Tuning a nanobody against a DUF465 protein

The target is a DUF465 domain-containing protein from Pseudomonadota: MTKEEKQKIREKLDELKLEHADLNEAIHHMPTTIHTQMQISRLKKRKLLLKDEITQLENILMPDILA

The starting nanobody is: QVQLQESGGGLVQPGGSLRLSCAASGSTSSILLMGWYRQVPGKERELVATINYNGRTNFADSARGRFTISRGNAKNTVYLQMNNLKPEDTAVYYCWSITRESLTPKTWGQGTQVTVSS

The site is mostly helical. It combines a hydrophobic patch (target Ile9, Leu57, Ile60) with polar Gln56 and Asn59, charges such as Glu5 and Asp52, and loop residues around Met62. Both chains are numbered sequentially, and mutations are always in the binder. All structures and binding effects here are model predictions, so experiments could disagree. Each design is built on the best so far, which I call the reference.

Design 1 combines Leu33→Gln, Arg56→Phe, Arg100→Lys and Thr104→Ile. Leu33 lies against target Gln56, Asn59 and Ile60, Arg56 against target Met62, and Thr104 against target Lys12 and Glu53, while Arg100 salt-bridges target Glu5. This variant is predicted to bind more strongly, and it becomes the reference. Gln33 adds a hydrogen bond to the target's Gln56 backbone, Lys100 keeps the bridge, Ile104 keeps its neighbours and Phe56 only grazes target Pro63. A polar group at 33 may suit this partly polar surface, but the four effects can't be separated.

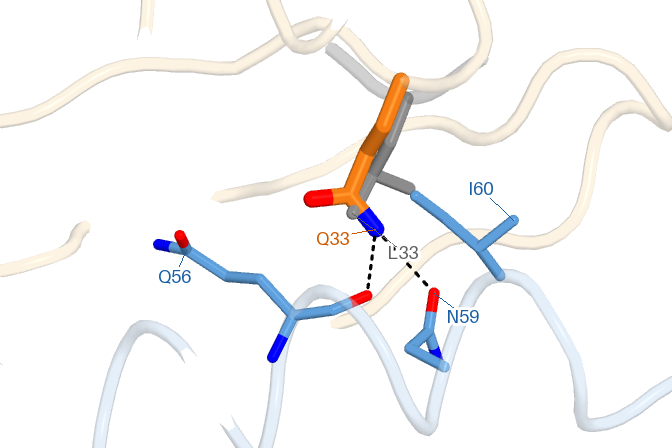
Leu33→Gln beside target Gln56, Asn59 and Ile60, with the old side chain gray, the new one orange and the target blue. Each close-up shows one of several predicted models, with close polar atoms joined by dashes; the text goes by what most predictions agree on, which may be fewer bonds.

Design 2 makes Asn52→Asp and Phe56→Trp in CDR2, where Asn52 hydrogen-bonds to the target's Asn59 backbone and Phe56 has little contact. Predicted affinity goes down sharply, with no reliable binding mode. Aspartate lacks asparagine's side-chain donor, which may cost that bond.

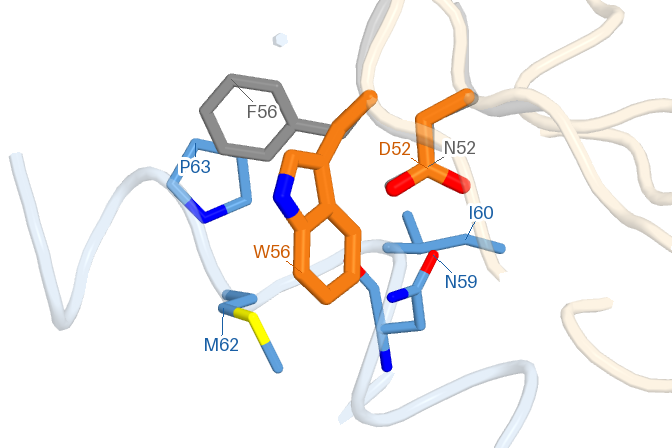
Asn52→Asp and Phe56→Trp laid onto the earlier pose, near target Asn59 and Met62.

Design 3 has Gln33→Gly, Tyr53→Ile, Asn58→Asp and Ile98→Phe. Gln33 holds target Gln56, Tyr53 touches target Met1, Asn58 brushes target Asn59, and Ile98 covers target Leu57 and Ile60. As a result of these mutations, modelled affinity collapses and the placement becomes uncertain. Removing one central side chain while enlarging another could spoil the fit.

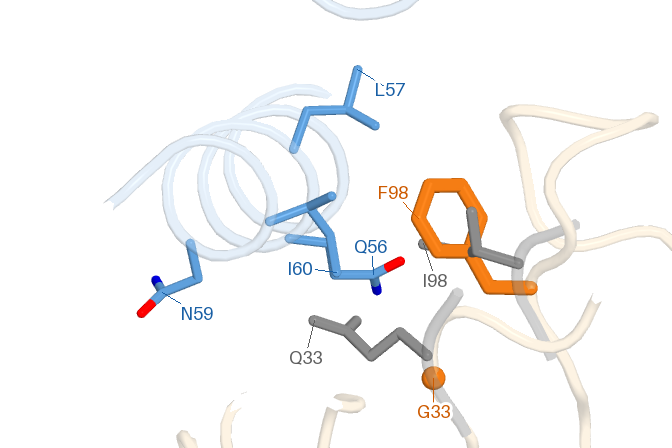
Gln33→Gly and Ile98→Phe with target Gln56, Leu57, Asn59 and Ile60.

Design 4 pairs Ile98→Leu, over that hydrophobic patch, with Ile104→Thr, beside target Lys12 and Glu53. If you make both, predicted binding falls steeply and no dependable complex emerges. The starting nanobody accommodates Thr104, so I suspect isoleucine's branching matters at 98.

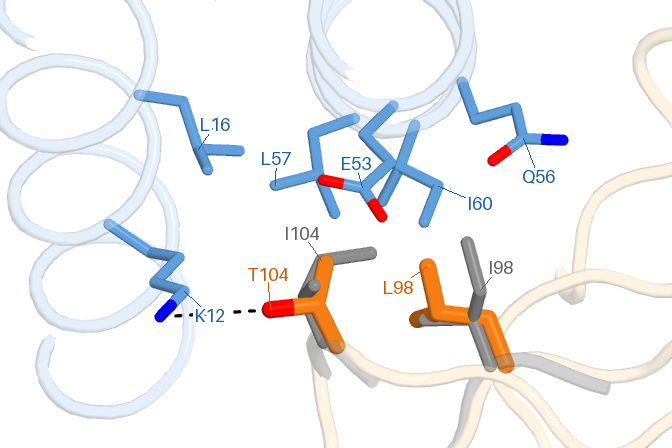
Ile98→Leu and Ile104→Thr near target Lys12, Glu53, Leu57 and Ile60.

Design 5 brings Gln33→Tyr, Phe56→Tyr, Lys100→Leu and Leu103→Arg. The first three alter the contacts with target Gln56, Pro63 and Glu5, and Leu103 rests on target Ile9 and Lys12. Introduced together, they give a compromised predicted affinity. The nanobody shifts, Tyr33 lacks glutamine's hydrogen bond, Leu100 cannot form a salt bridge, and Arg103 finds no stable partner. Arginine plausibly sits poorly beside a hydrophobic residue and a lysine.

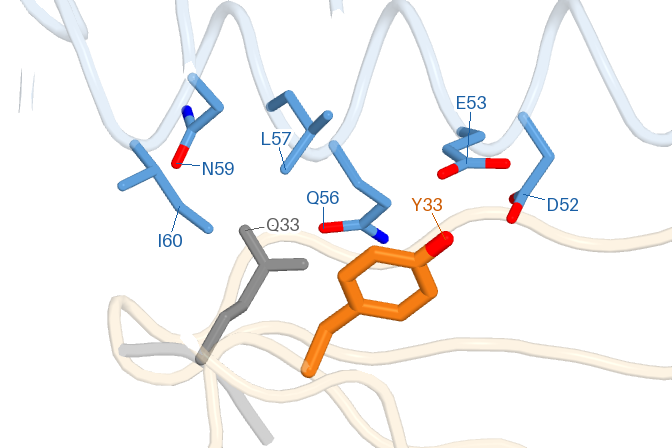
Gln33→Tyr with target Glu53, Gln56, Asn59 and Ile60.

Design 6 tries Asn52→Phe and Tyr53→Thr, replacing the residues that meet the target's Asn59 backbone and Met1. In terms of predicted binding, this is a long step backward, with no credible docking. Phenylalanine's ring cannot supply asparagine's hydrogen bond, which may be the trouble.

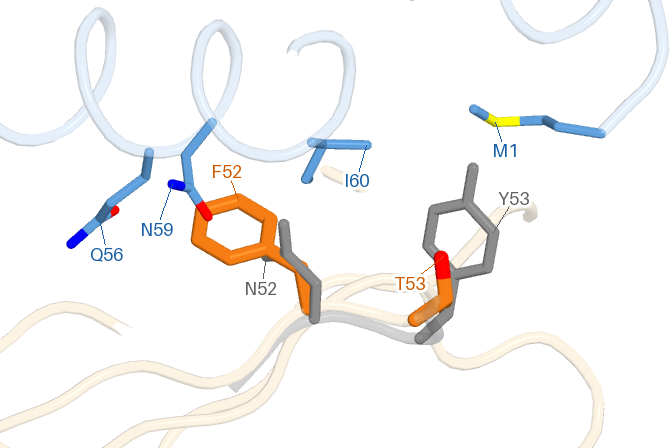
Asn52→Phe and Tyr53→Thr laid onto the earlier pose, near target Met1 and Asn59.

Design 7 combines Asn54→Asp, Ile98→Pro, Leu103→Ile and Ile104→Val. Asn54 skims target Pro63, while the CDR3 trio covers target Leu57, Ile60, Ile9, Lys12 and Glu53. The variant is expected to bind far less strongly, and its position is unresolved. Proline removes a backbone NH and could distort CDR3.

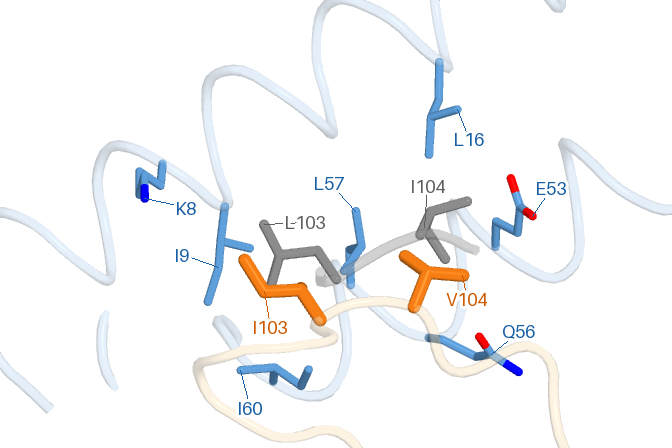
Leu103→Ile and Ile104→Val near target Ile9, Glu53 and Leu57.

Design 8 changes the same CDR3 trio with Ile98→Leu, Leu103→Tyr and Ile104→Val, and adds Asn52→Glu at the bond to the target's Asn59 backbone. Predicted affinity drops heavily, again without a trustworthy complex. Losing the donor at 52 and reshaping the hydrophobic contacts could both contribute.

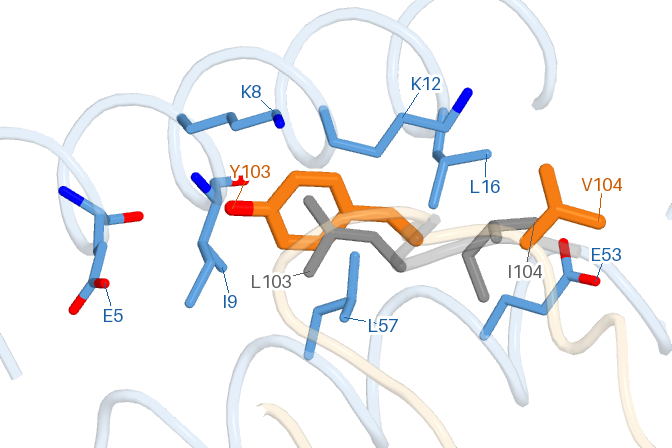
Leu103→Tyr and Ile104→Val laid onto the earlier pose, near target Ile9, Lys12 and Glu53.

Design 9 makes Tyr53→Met and Trp96→Tyr, where the old rings touch target Met1 and Gln56 respectively. As a result, computed affinity increases, and this is the new reference. Tyr96 both packs against and hydrogen-bonds to target Gln56, and framework Leu47 gains contact with target Asp52, Thr55 and Gln56. Met53 has no lasting contact, so tyrosine's hydroxyl is the likelier explanation, though it isn't tested alone.

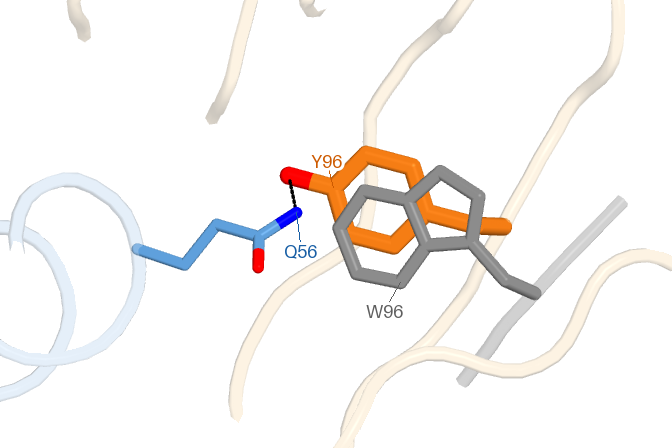
Trp96→Tyr beside target Gln56.

Design 10 has Asn52→Ser, Phe56→Gly, Tyr96→Val and Pro105→Ile. In the current reference, Asn52 and Phe56 grip target Asn59 and Met62, Phe56 also covers target Pro63, and Tyr96 and Pro105 meet target Gln56. If you make all four, expected binding plunges and no convincing arrangement remains. Two contact clusters are probably weakened at once.

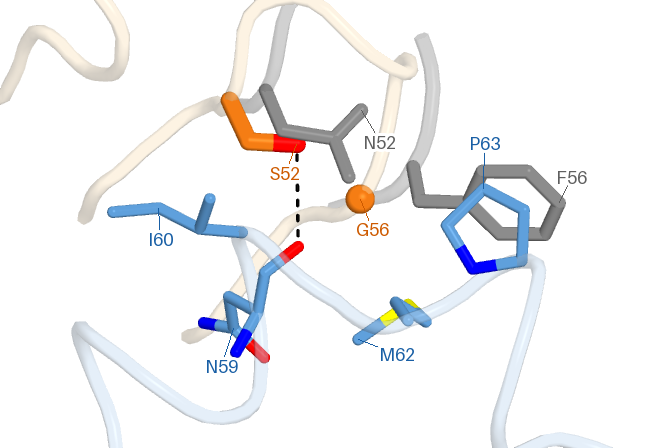
Asn52→Ser and Phe56→Gly with target Asn59, Met62 and Pro63.

Design 11 pairs Phe56→Leu, on target Met62 and Pro63, with Pro105→Thr, on target Gln56. Introduced into the binder, these leave predicted affinity badly compromised. Leu56 keeps a backbone bond to target Asn59 but misses Pro63, and Thr105 loses steady contact. Binder Thr50 and Asn52 also each lose a hydrogen bond. The ring's breadth and proline's rigidity may both matter.

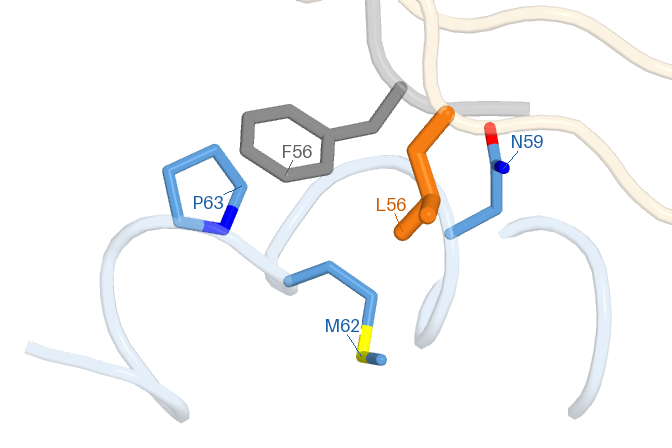
Phe56→Leu with target Asn59, Met62 and Pro63.

Design 12 combines Thr50→Asn, Phe56→Asn, Tyr96→Thr and Pro105→Ser. Thr50 hydrogen-bonds to target Asn59, Phe56 covers the target's loop, and the other two flank target Gln56. For modelled binding, this is a major step backward. Asn50 keeps its bond and Asn56 adds one to the target's Met62 backbone, but Thr96 and Ser105 disengage. Extra polar contact apparently cannot make up for the lost packing.

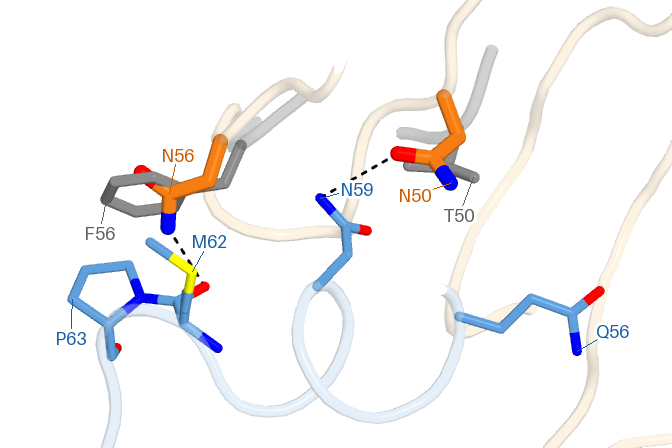
Thr50→Asn and Phe56→Asn with target Gln56, Asn59, Met62 and Pro63.

Design 13 makes Phe56→Tyr, at target Met62 and Pro63, and Lys100→Tyr, at the bridge to target Glu5. This variant is predicted to bind much less strongly. Both tyrosines still pack, but the salt bridge disappears, as does the backbone bond from position 56 to target Asn59. Either loss could be responsible.

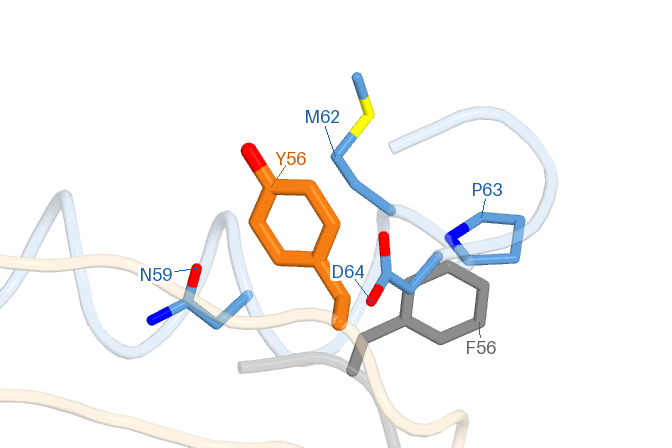
Phe56→Tyr with target Asn59, Met62, Pro63 and Asp64.

Design 14 tries Phe56→Trp, over the same target loop, with Thr57→Pro, where threonine hardly reaches target Asn59. Predicted affinity goes up, making this the reference. Both residues keep the same partners, so the contacts don't explain the gain. A broader ring or a stiffer CDR2 might help. The result also points toward Asn52→Asp as the problem in design 2, although the backgrounds differ.

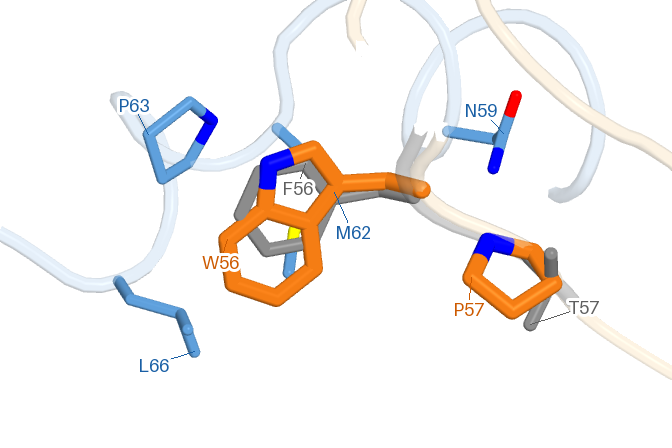
Phe56→Trp and Thr57→Pro with target Asn59, Met62, Pro63 and Leu66.

Design 15 has Leu32→Phe, Gln33→Asn, Ile51→Val and Leu103→Tyr. Leu32 touches target Ile60, Gln33 packs and hydrogen-bonds around target Gln56 and Asn59, Ile51 grazes target Asn59, and Leu103 lies on target Lys8, Ile9 and Lys12. As a result of these mutations, computed affinity decreases greatly. Phe32 additionally reaches target Met1, Glu5 and Ile9, but Asn33 stops packing on target Gln56 and Tyr103 leaves target Lys12. Touching more residues need not mean fitting better.

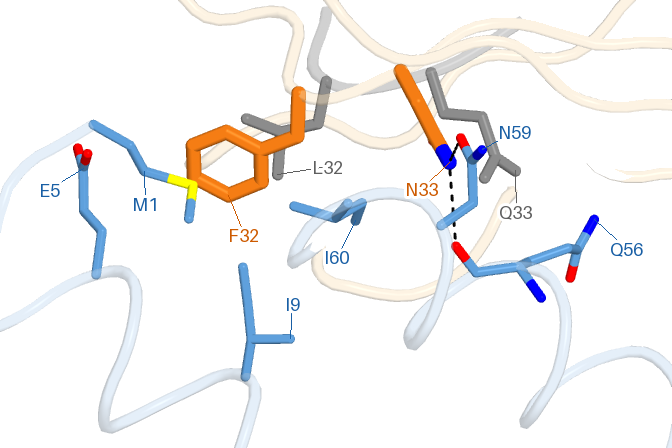
Leu32→Phe and Gln33→Asn near target Met1, Ile9, Gln56 and Ile60.

Design 16 pairs Thr50→Gln, at the hydrogen bond to target Asn59, with Leu103→Trp, on target Lys8, Ile9 and Lys12. If you make these, predicted binding goes down. Trp103 retains all three neighbours, whereas Gln50 trades its bond for packing, and binder Leu47 and Pro105 come off target Gln56. The longer side chain at 50 may crowd this area.

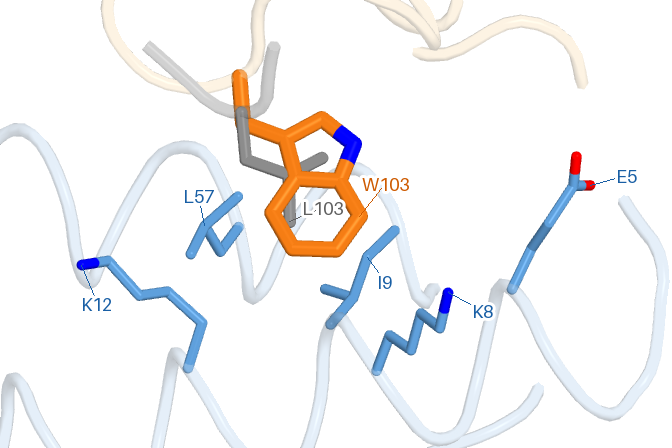
Leu103→Trp near target Lys8, Ile9 and Lys12.

Design 17 makes Asn54→Phe, at the fringe of target Met62 and Pro63, and Lys100→Ile, at the pairing with target Glu5. Together they give a severely compromised predicted affinity and no well-defined complex. Isoleucine cannot pair with glutamate, consistent with the other uncharged replacements at 100.

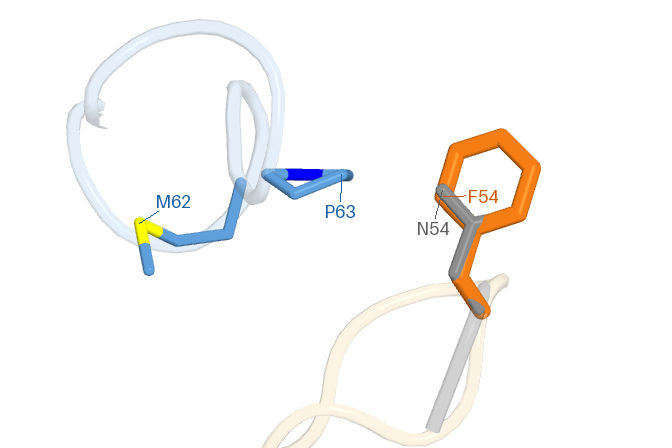
Asn54→Phe laid onto the earlier pose, beside target Met62 and Pro63.

Design 18 combines Gln33→Ser, Trp56→Leu, Tyr96→Pro and Ile98→Tyr. Trp56 covers target Met62 and Pro63, and the other three surround target Gln56. In terms of expected binding, this falls far behind the reference, and the nanobody cannot be placed reliably. Disturbing so much of the core is the likely cause.

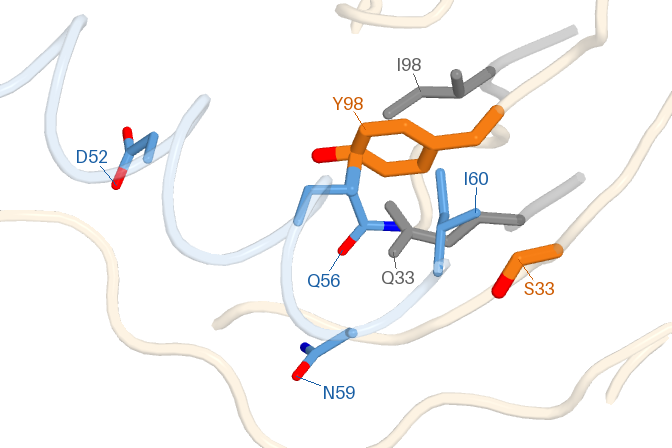
Gln33→Ser and Ile98→Tyr with target Asp52, Gln56, Asn59 and Ile60.

The best overall is design 14, which also carries the mutations retained from designs 1 and 9. It has a confidently modelled interface and is predicted to bind far better than the start: QVQLQESGGGLVQPGGSLRLSCAASGSTSSILQMGWYRQVPGKERELVATINMNGWPNFADSARGRFTISRGNAKNTVYLQMNNLKPEDTAVYYCYSITKESLIPKTWGQGTQVTVSS

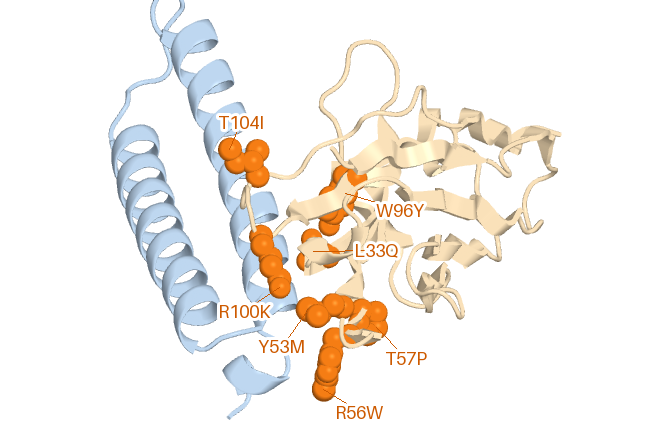
The final complex, with the target pale blue, the binder pale orange and changed side chains as orange spheres.

For this target, the predictions favor a binder that surrounds target Gln56 and Asn59 with both packing and hydrogen bonds. Binder Gln33 and Tyr96 do both, short Thr50 and the Asn52 amide add bonds, and Leu47 and Pro105 add packing. They also favor aliphatic Leu32, Ile98 and Leu103 against target Ile60 and Ile9, a positive charge at 100 for target Glu5, and Trp56 over target Met62 and Pro63, supported by Pro57.

They argue against replacing Asn52 or Ile98, neutralizing position 100, and shrinking the side chains at 33, 56 or 96 from those in the best design. Every design changes several residues, so treat these single-position preferences as inferences.